Engineer: A tryptophan on one helix marks our site on the target, a TusA family sulfurtransferase from Halocatena marina.

Target sequence: MTTHKTAEVLDTTGQNCPMPVVKTKQTIDQLEEGAILEVLATDPGSMSDLAGWAAATSDVELIEQDERSEIFTHYVRKTDS

Starting minibinder: SNFREALRDALEIALDMLDKGFLSDALNMIRNFAIENGLEEEFEEFVKAGFKDKESQRRFFRELVDKKLRELN

Predicted structure:
């Protein structure tokens, strides 16, 4: 799955667990249904934290996770509940 | 203050995952928290004790977060 348009970019680079997952939840809670949030992180733990959180959360979908040059990028969609 | 609130939010996220049966994912989140906050030895002792059920994980993570919150004062 490929993202092509995001409503917002959330920068959590330089912040360690639990900040990436907490900020993602707080930000996505304020977005409209269907919106895609791009999350930037430098904490490797963000990969498993966001995947686990998204799997357990009925109104979000983790579309894609990527790593380039030690930046982890997560694409999270707000879905209907 | 903002970080303190974030710690409480992290606890609620993990507890919700445990309630929904995502025990392995929750344990991973607890491990990542412990590593980042200098509590890895406590996490390893918890794992060695063999208590990986939902209630044990809930109690353990609450204790870790409480310990970190006290350190912020």
């Amino acid at each position: 799955m490929t993202t092509h348009k995001t409503a917002e970019v959330l920068d959590t680079t330089g912040q360690n667990c639990p900040m990436p997952v907490v900020k993602t939840k707080q930000t996505i809670d304020q977005l409209e249904e269907g919106a895609i949030l791009e999350v930037l992180a430098t904490d490797p733990g963000s990969m498993s934290d966001l995947a686990g959180w998204a799997a357990a959360t009925s109104d979000v979908e983790l579309i894609e996770q990527d790593e380039r040059s030690e930046i982890f990028t997560h694409y999270v969609r707000k879905t209907d509940s | 203050s903002n970080f303190r609130e974030a710690l409480r939010d992290a606890l609620e996220i993990a507890l919700d995952m445990l309630d929904k049966g995502f025990l392995s994912d929750a344990l991973n989140m607890i491990r990542n928290f412990a590593i980042e906050n200098g509590l890895e030895e406590e996490f390893e002792e918890f794992v060695k004790a063999g208590f990986k059920d939902k209630e044990s994980q809930r109690r353990f993570f609450r204790e870790l977060v409480d310990k970190k919150l006290r350190e912020l004062n």

What do the binder substitutions K20R and F33Y do together?

Analyst: All structures and binding effects here are computed, with no experimental test. K20 hydrogen-bonds to the backbone of target A56, and F33 rests against target P18. Predicted binding is much weaker. R20 touches A56 without that bond, and Y33 merely grazes target C17. Either loss could be responsible.

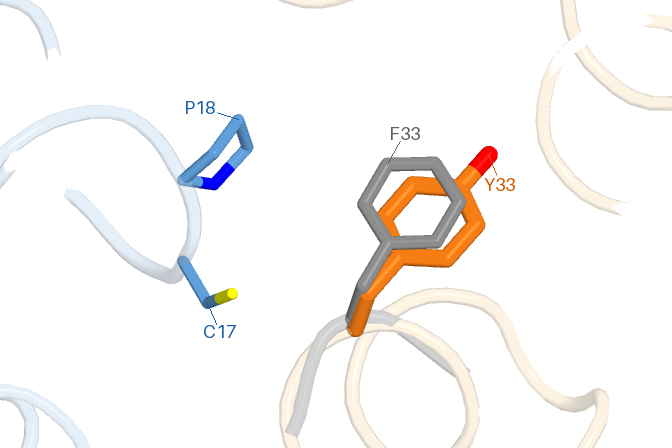
F33Y near target C17 and P18, with the old side chain gray, the new one orange and target residues blue. The close-ups each come from a single predicted structure, whose polar contacts are dashed; the discussion ignores those that don't recur across predictions.

Engineer: What about D9E with D16L?

Analyst: D9 touches target V22 and hydrogen-bonds to Q26; D16 has no lasting contact. The variant is predicted to bind worse. E9 adds a salt bridge to target K25 but nears the like-charged D29. L16 reaches target A56 and T57, while binder K20 loses its hydrogen bond. These costs may outweigh the gains.

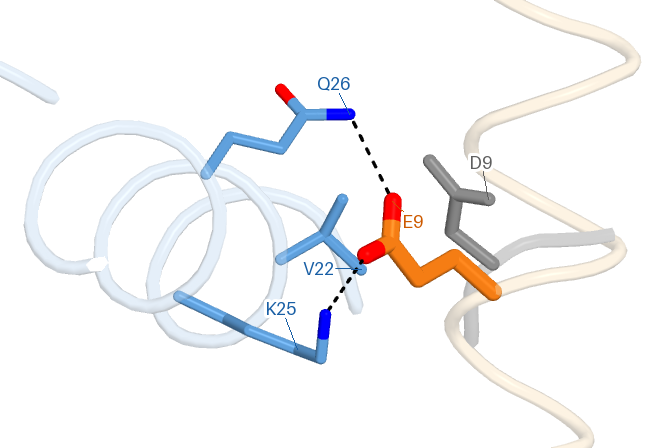
D9E beside target V22, K25 and Q26.

Engineer: And M17F?

Analyst: Binder M17 lies against target G52, W53 and A56. This substitution is predicted to diminish binding greatly. No reliable binding arrangement emerges; perhaps a rigid ring fits less easily than flexible methionine.

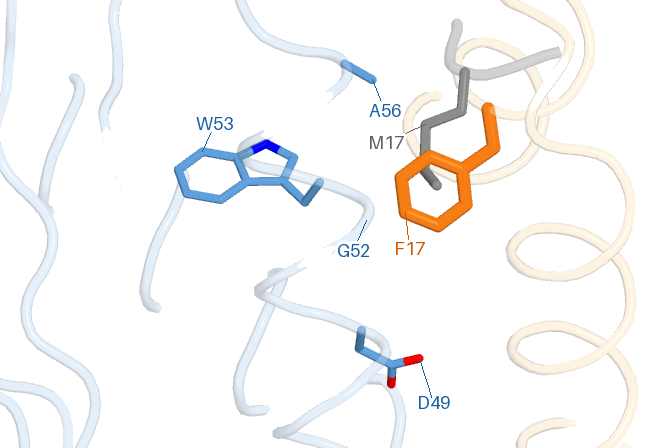
M17F with target D49, G52, W53 and A56.

Engineer: How does M29H fare?

Analyst: Binder M29, on the second helix, meets target V21 and D49. The variant is expected to be a far weaker binder. It docks differently, and H29 finds no stable contact. A polar ring probably substitutes poorly for a pliable, nonpolar chain.

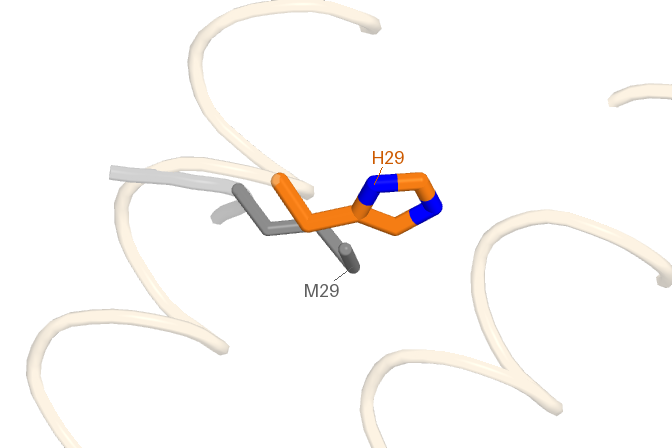
M29H, with the old binder overlaid on the new pose.

Engineer: What happens with L7N and A10S?

Analyst: Both original residues touch target P18. Predicted binding is much weaker, and the complex cannot be modeled with confidence. Polar groups plausibly suit proline's hydrocarbon ring badly, though the two effects cannot be separated.

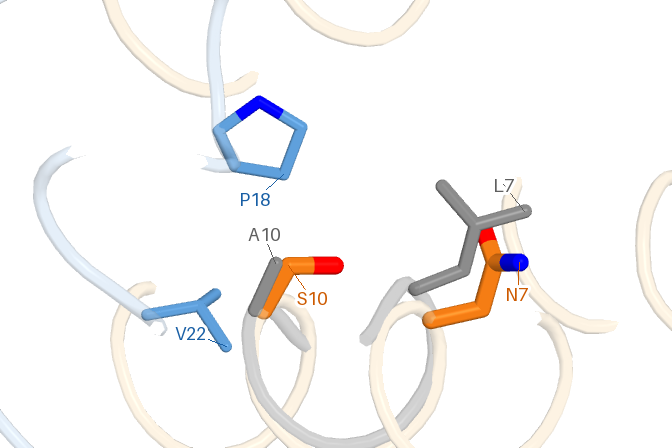
L7N and A10S near target P18 and V22.

Engineer: And D9A with N37D?

Analyst: D9 has its hold on target V22 and Q26, while N37 only brushes target C17. The pair is predicted to diminish binding. A9 keeps V22 but cannot hydrogen-bond to Q26, and D37 has no persistent contact. Either could contribute.

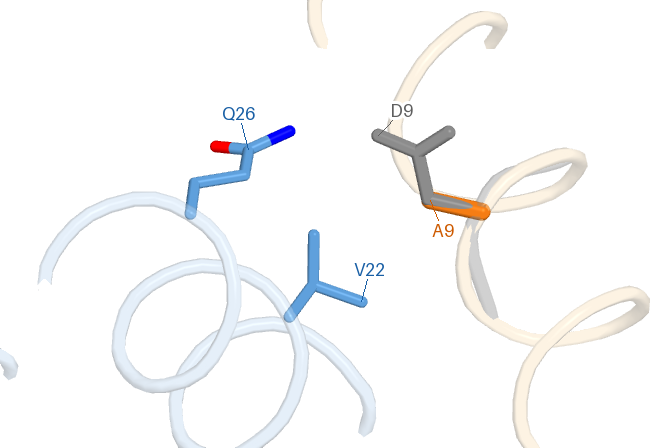
D9A beside target V22 and Q26.

Engineer: What does N28R do?

Analyst: N28 skims target S48 and D49. With arginine, predicted binding is weaker. R28 leans on S48 without forming a salt bridge to D49, but the contacts do not explain the decline.

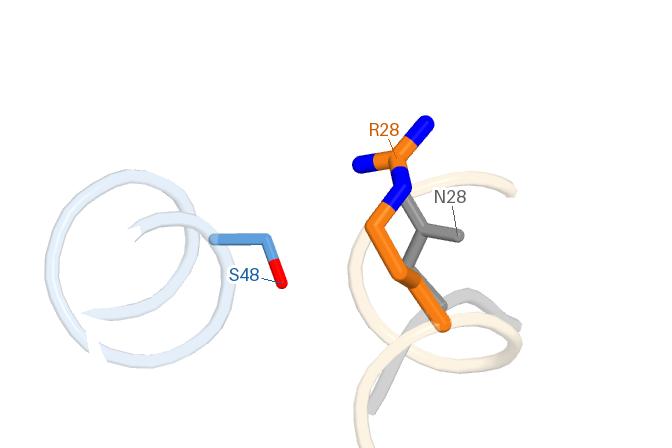
N28R beside target S48.

Engineer: How about A10L?

Analyst: A10 sits against target P18. The variant is predicted to bind better and becomes the incumbent, replacing the starting design. L10 touches the same proline, and its larger nonpolar side chain probably covers the ring more fully.

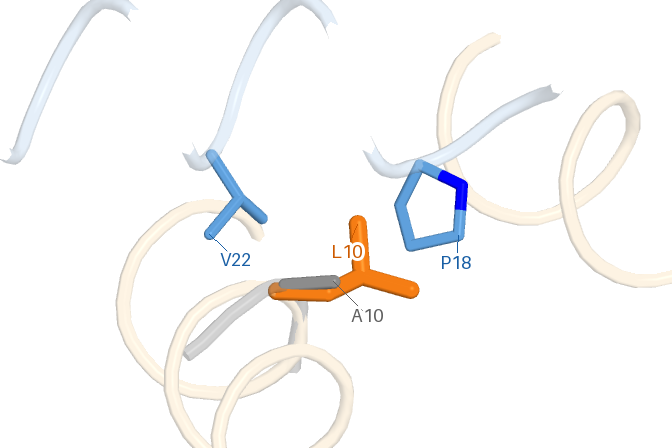
A10L with target P18 and V22.

Engineer: On that background, what about A6I with D9F?

Analyst: A6 touches target M19, and D9 still meets V22 and Q26. This is expected to be a much weaker binder. I6 adds target V22, and F9 spreads across V22, K25 and Q26 without the hydrogen bond. Added bulk may crowd this stretch despite the wider contact.

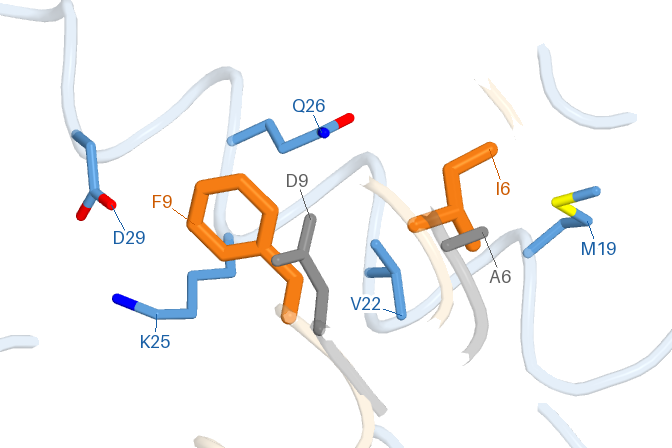
A6I and D9F with target M19, V22, K25, Q26 and D29.

Engineer: And K20A with A49P?

Analyst: K20 bonds to the backbone of target A56; binder A49, in a loop, has no regular contact. The pair is predicted to boost binding, so both join L10 in the incumbent. A20 nestles against A56, and P49 stays off the interface. The binder shifts: its F3 and A6 leave target M19, its L7 leaves P18, and its D9 gains a salt bridge to K25 while approaching D29. The smaller side chain might permit a better fit, or proline might stiffen the loop; neither is isolated.

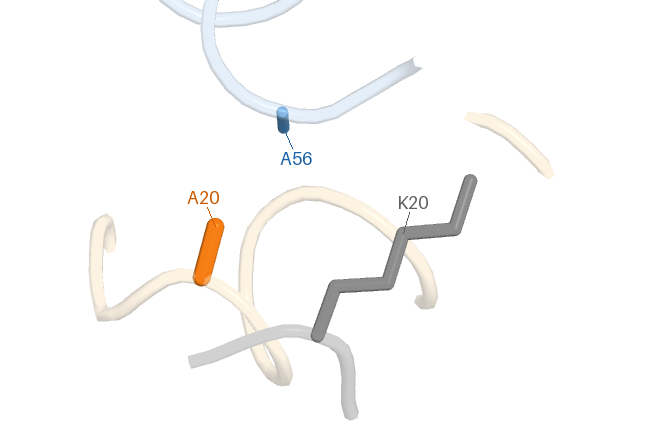
K20A beside target A56.

Engineer: What does D9A do now, paired with S24D?

Analyst: D9 now bridges to target K25 and hydrogen-bonds to Q26, near acidic D29. S24 has no consistent contact. Predicted binding is essentially unchanged, and the incumbent stays. A9 only touches K25, D24 remains unengaged, and binder D16 gains a hydrogen bond to target T57. That bond and relief of D9's repulsion may offset the losses.

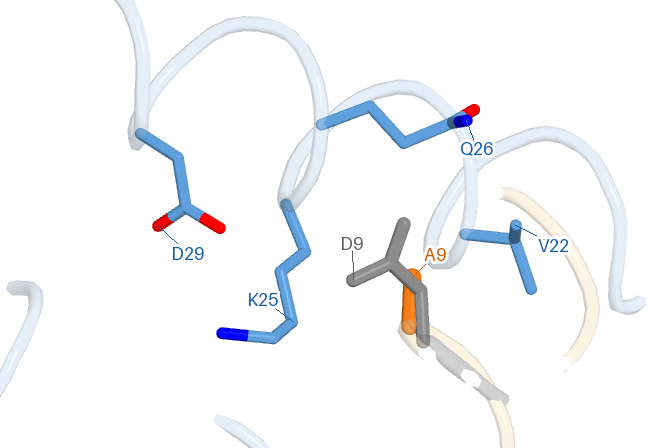
D9A with target V22, K25, Q26 and D29.

Engineer: And M17F with D53S?

Analyst: M17 still covers target G52, W53 and A56, while binder D53 has no settled contact. The variant is predicted to bind worse. F17 keeps those partners and S53 gains none. Binder D16 engages W53, but binder F22, M29 and N32 lose target G52, D49 and C17, respectively. The ring may disturb its neighbors, though D53S could also matter.

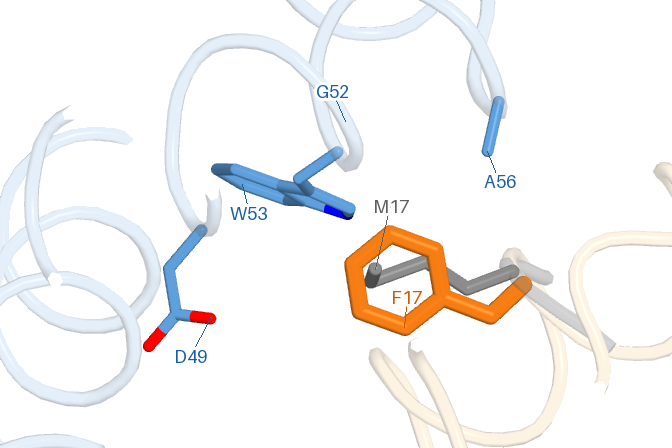
M17F near target D49, G52, W53 and A56.

Engineer: How does M29H behave on this incumbent?

Analyst: M29 now lies against target P18 and D49. Predicted binding is far weaker. H29 retains both, but binder D9 loses its bond to Q26, M17 slips off W53, and F22 leaves G52. Histidine again seems to unsettle the wider interface.

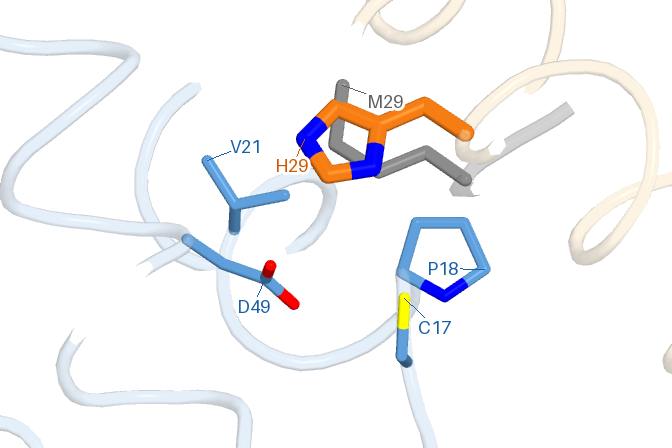
M29H with target C17, P18, V21 and D49.

Engineer: What about E5R?

Analyst: E5 only grazes target Q26. The variant is predicted to bind about as well, leaving the incumbent in place. R5 is equally peripheral, so charge here probably matters little.

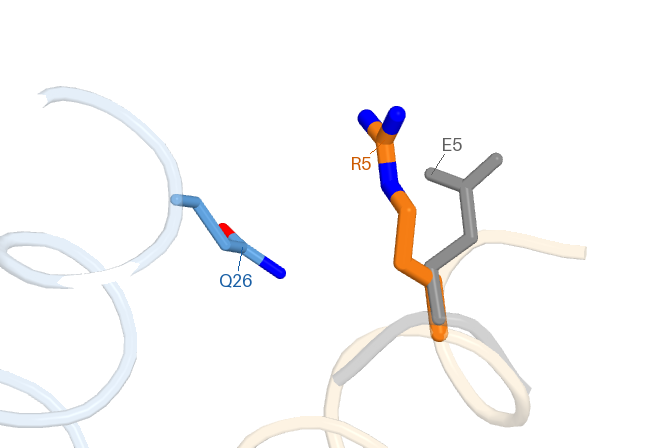
E5R near target Q26.

Engineer: And F22K?

Analyst: Binder F22, in a loop, covers target G52, A55 and A56. Lysine is predicted to diminish binding. K22 loses A56, while binder M29 and N32 lose target D49 and C17. This patch of small nonpolar residues probably suits a flat ring better than a charged chain.

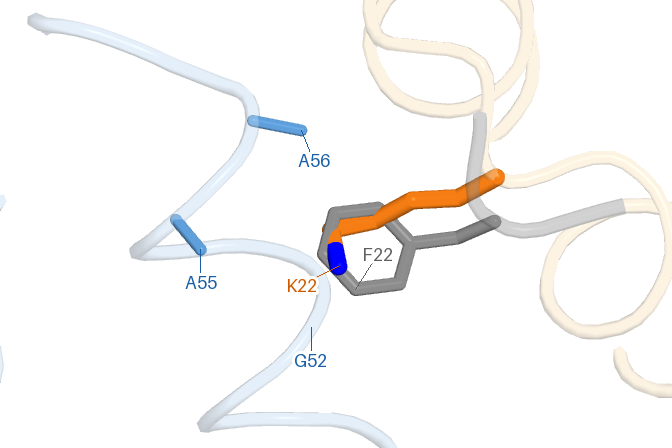
F22K with target G52, A55 and A56.

Engineer: What does E41R do?

Analyst: E41, on the third helix, has no sustained target contact. The variant is expected to be a weaker binder. R41 makes none either, yet binder I13, F22 and N32 lose target V22, G52 and C17. Any effect looks indirect, and its cause is unclear.

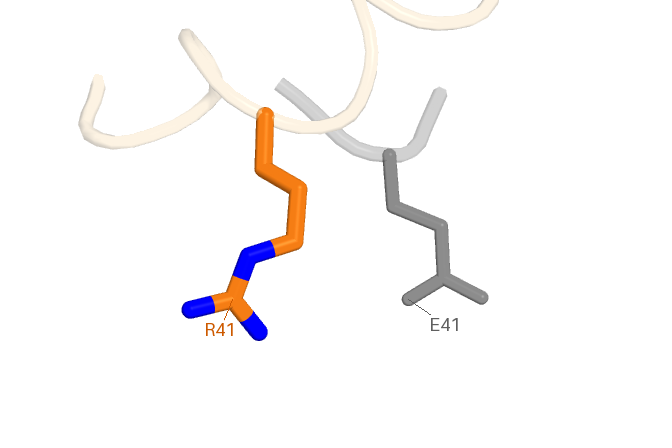
E41R, with the old binder overlaid on the new pose.

Engineer: Which design comes out best?

Analyst: The one carrying A10L, K20A and A49P. Its modeled interface is confident, and predicted binding is much stronger than at the start.

Final sequence: SNFREALRDLLEIALDMLDAGFLSDALNMIRNFAIENGLEEEFEEFVKPGFKDKESQRRFFRELVDKKLRELN

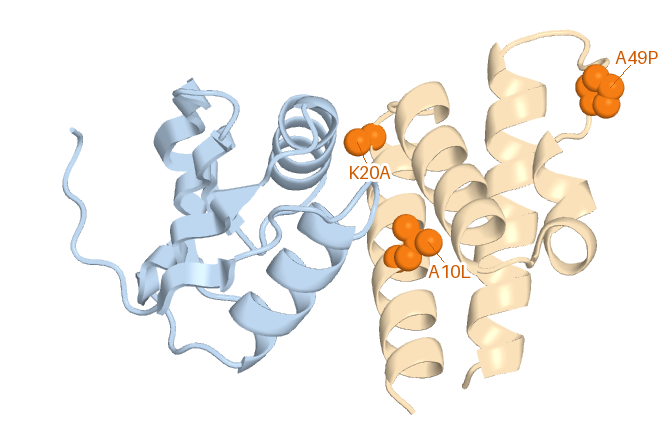
The final complex, with the target pale blue, the binder pale orange and substituted side chains as orange spheres.

Engineer: So what does this target want?

Analyst: The predictions favor nonpolar cover for two target patches. Around P18, binder L10, M29 and F33 meet the proline, with leucine preferred to alanine at 10. Around G52, W53 and A56, they favor flexible M17 and aromatic F22, with small A20 supported only alongside P49. Binder I13 links the patches, touching target V21, V22 and W53. At the edge, binder D9 and E12 form salt bridges with target K25, though D9 appears replaceable in the final pose.

The predictions argue against histidine at binder position 29, phenylalanine at 17, lysine at 22, and arginine at 28 or 41. As pairs, K20R with F33Y, polar residues at 7 and 10, and bulky ones at 6 and 9 are also best avoided.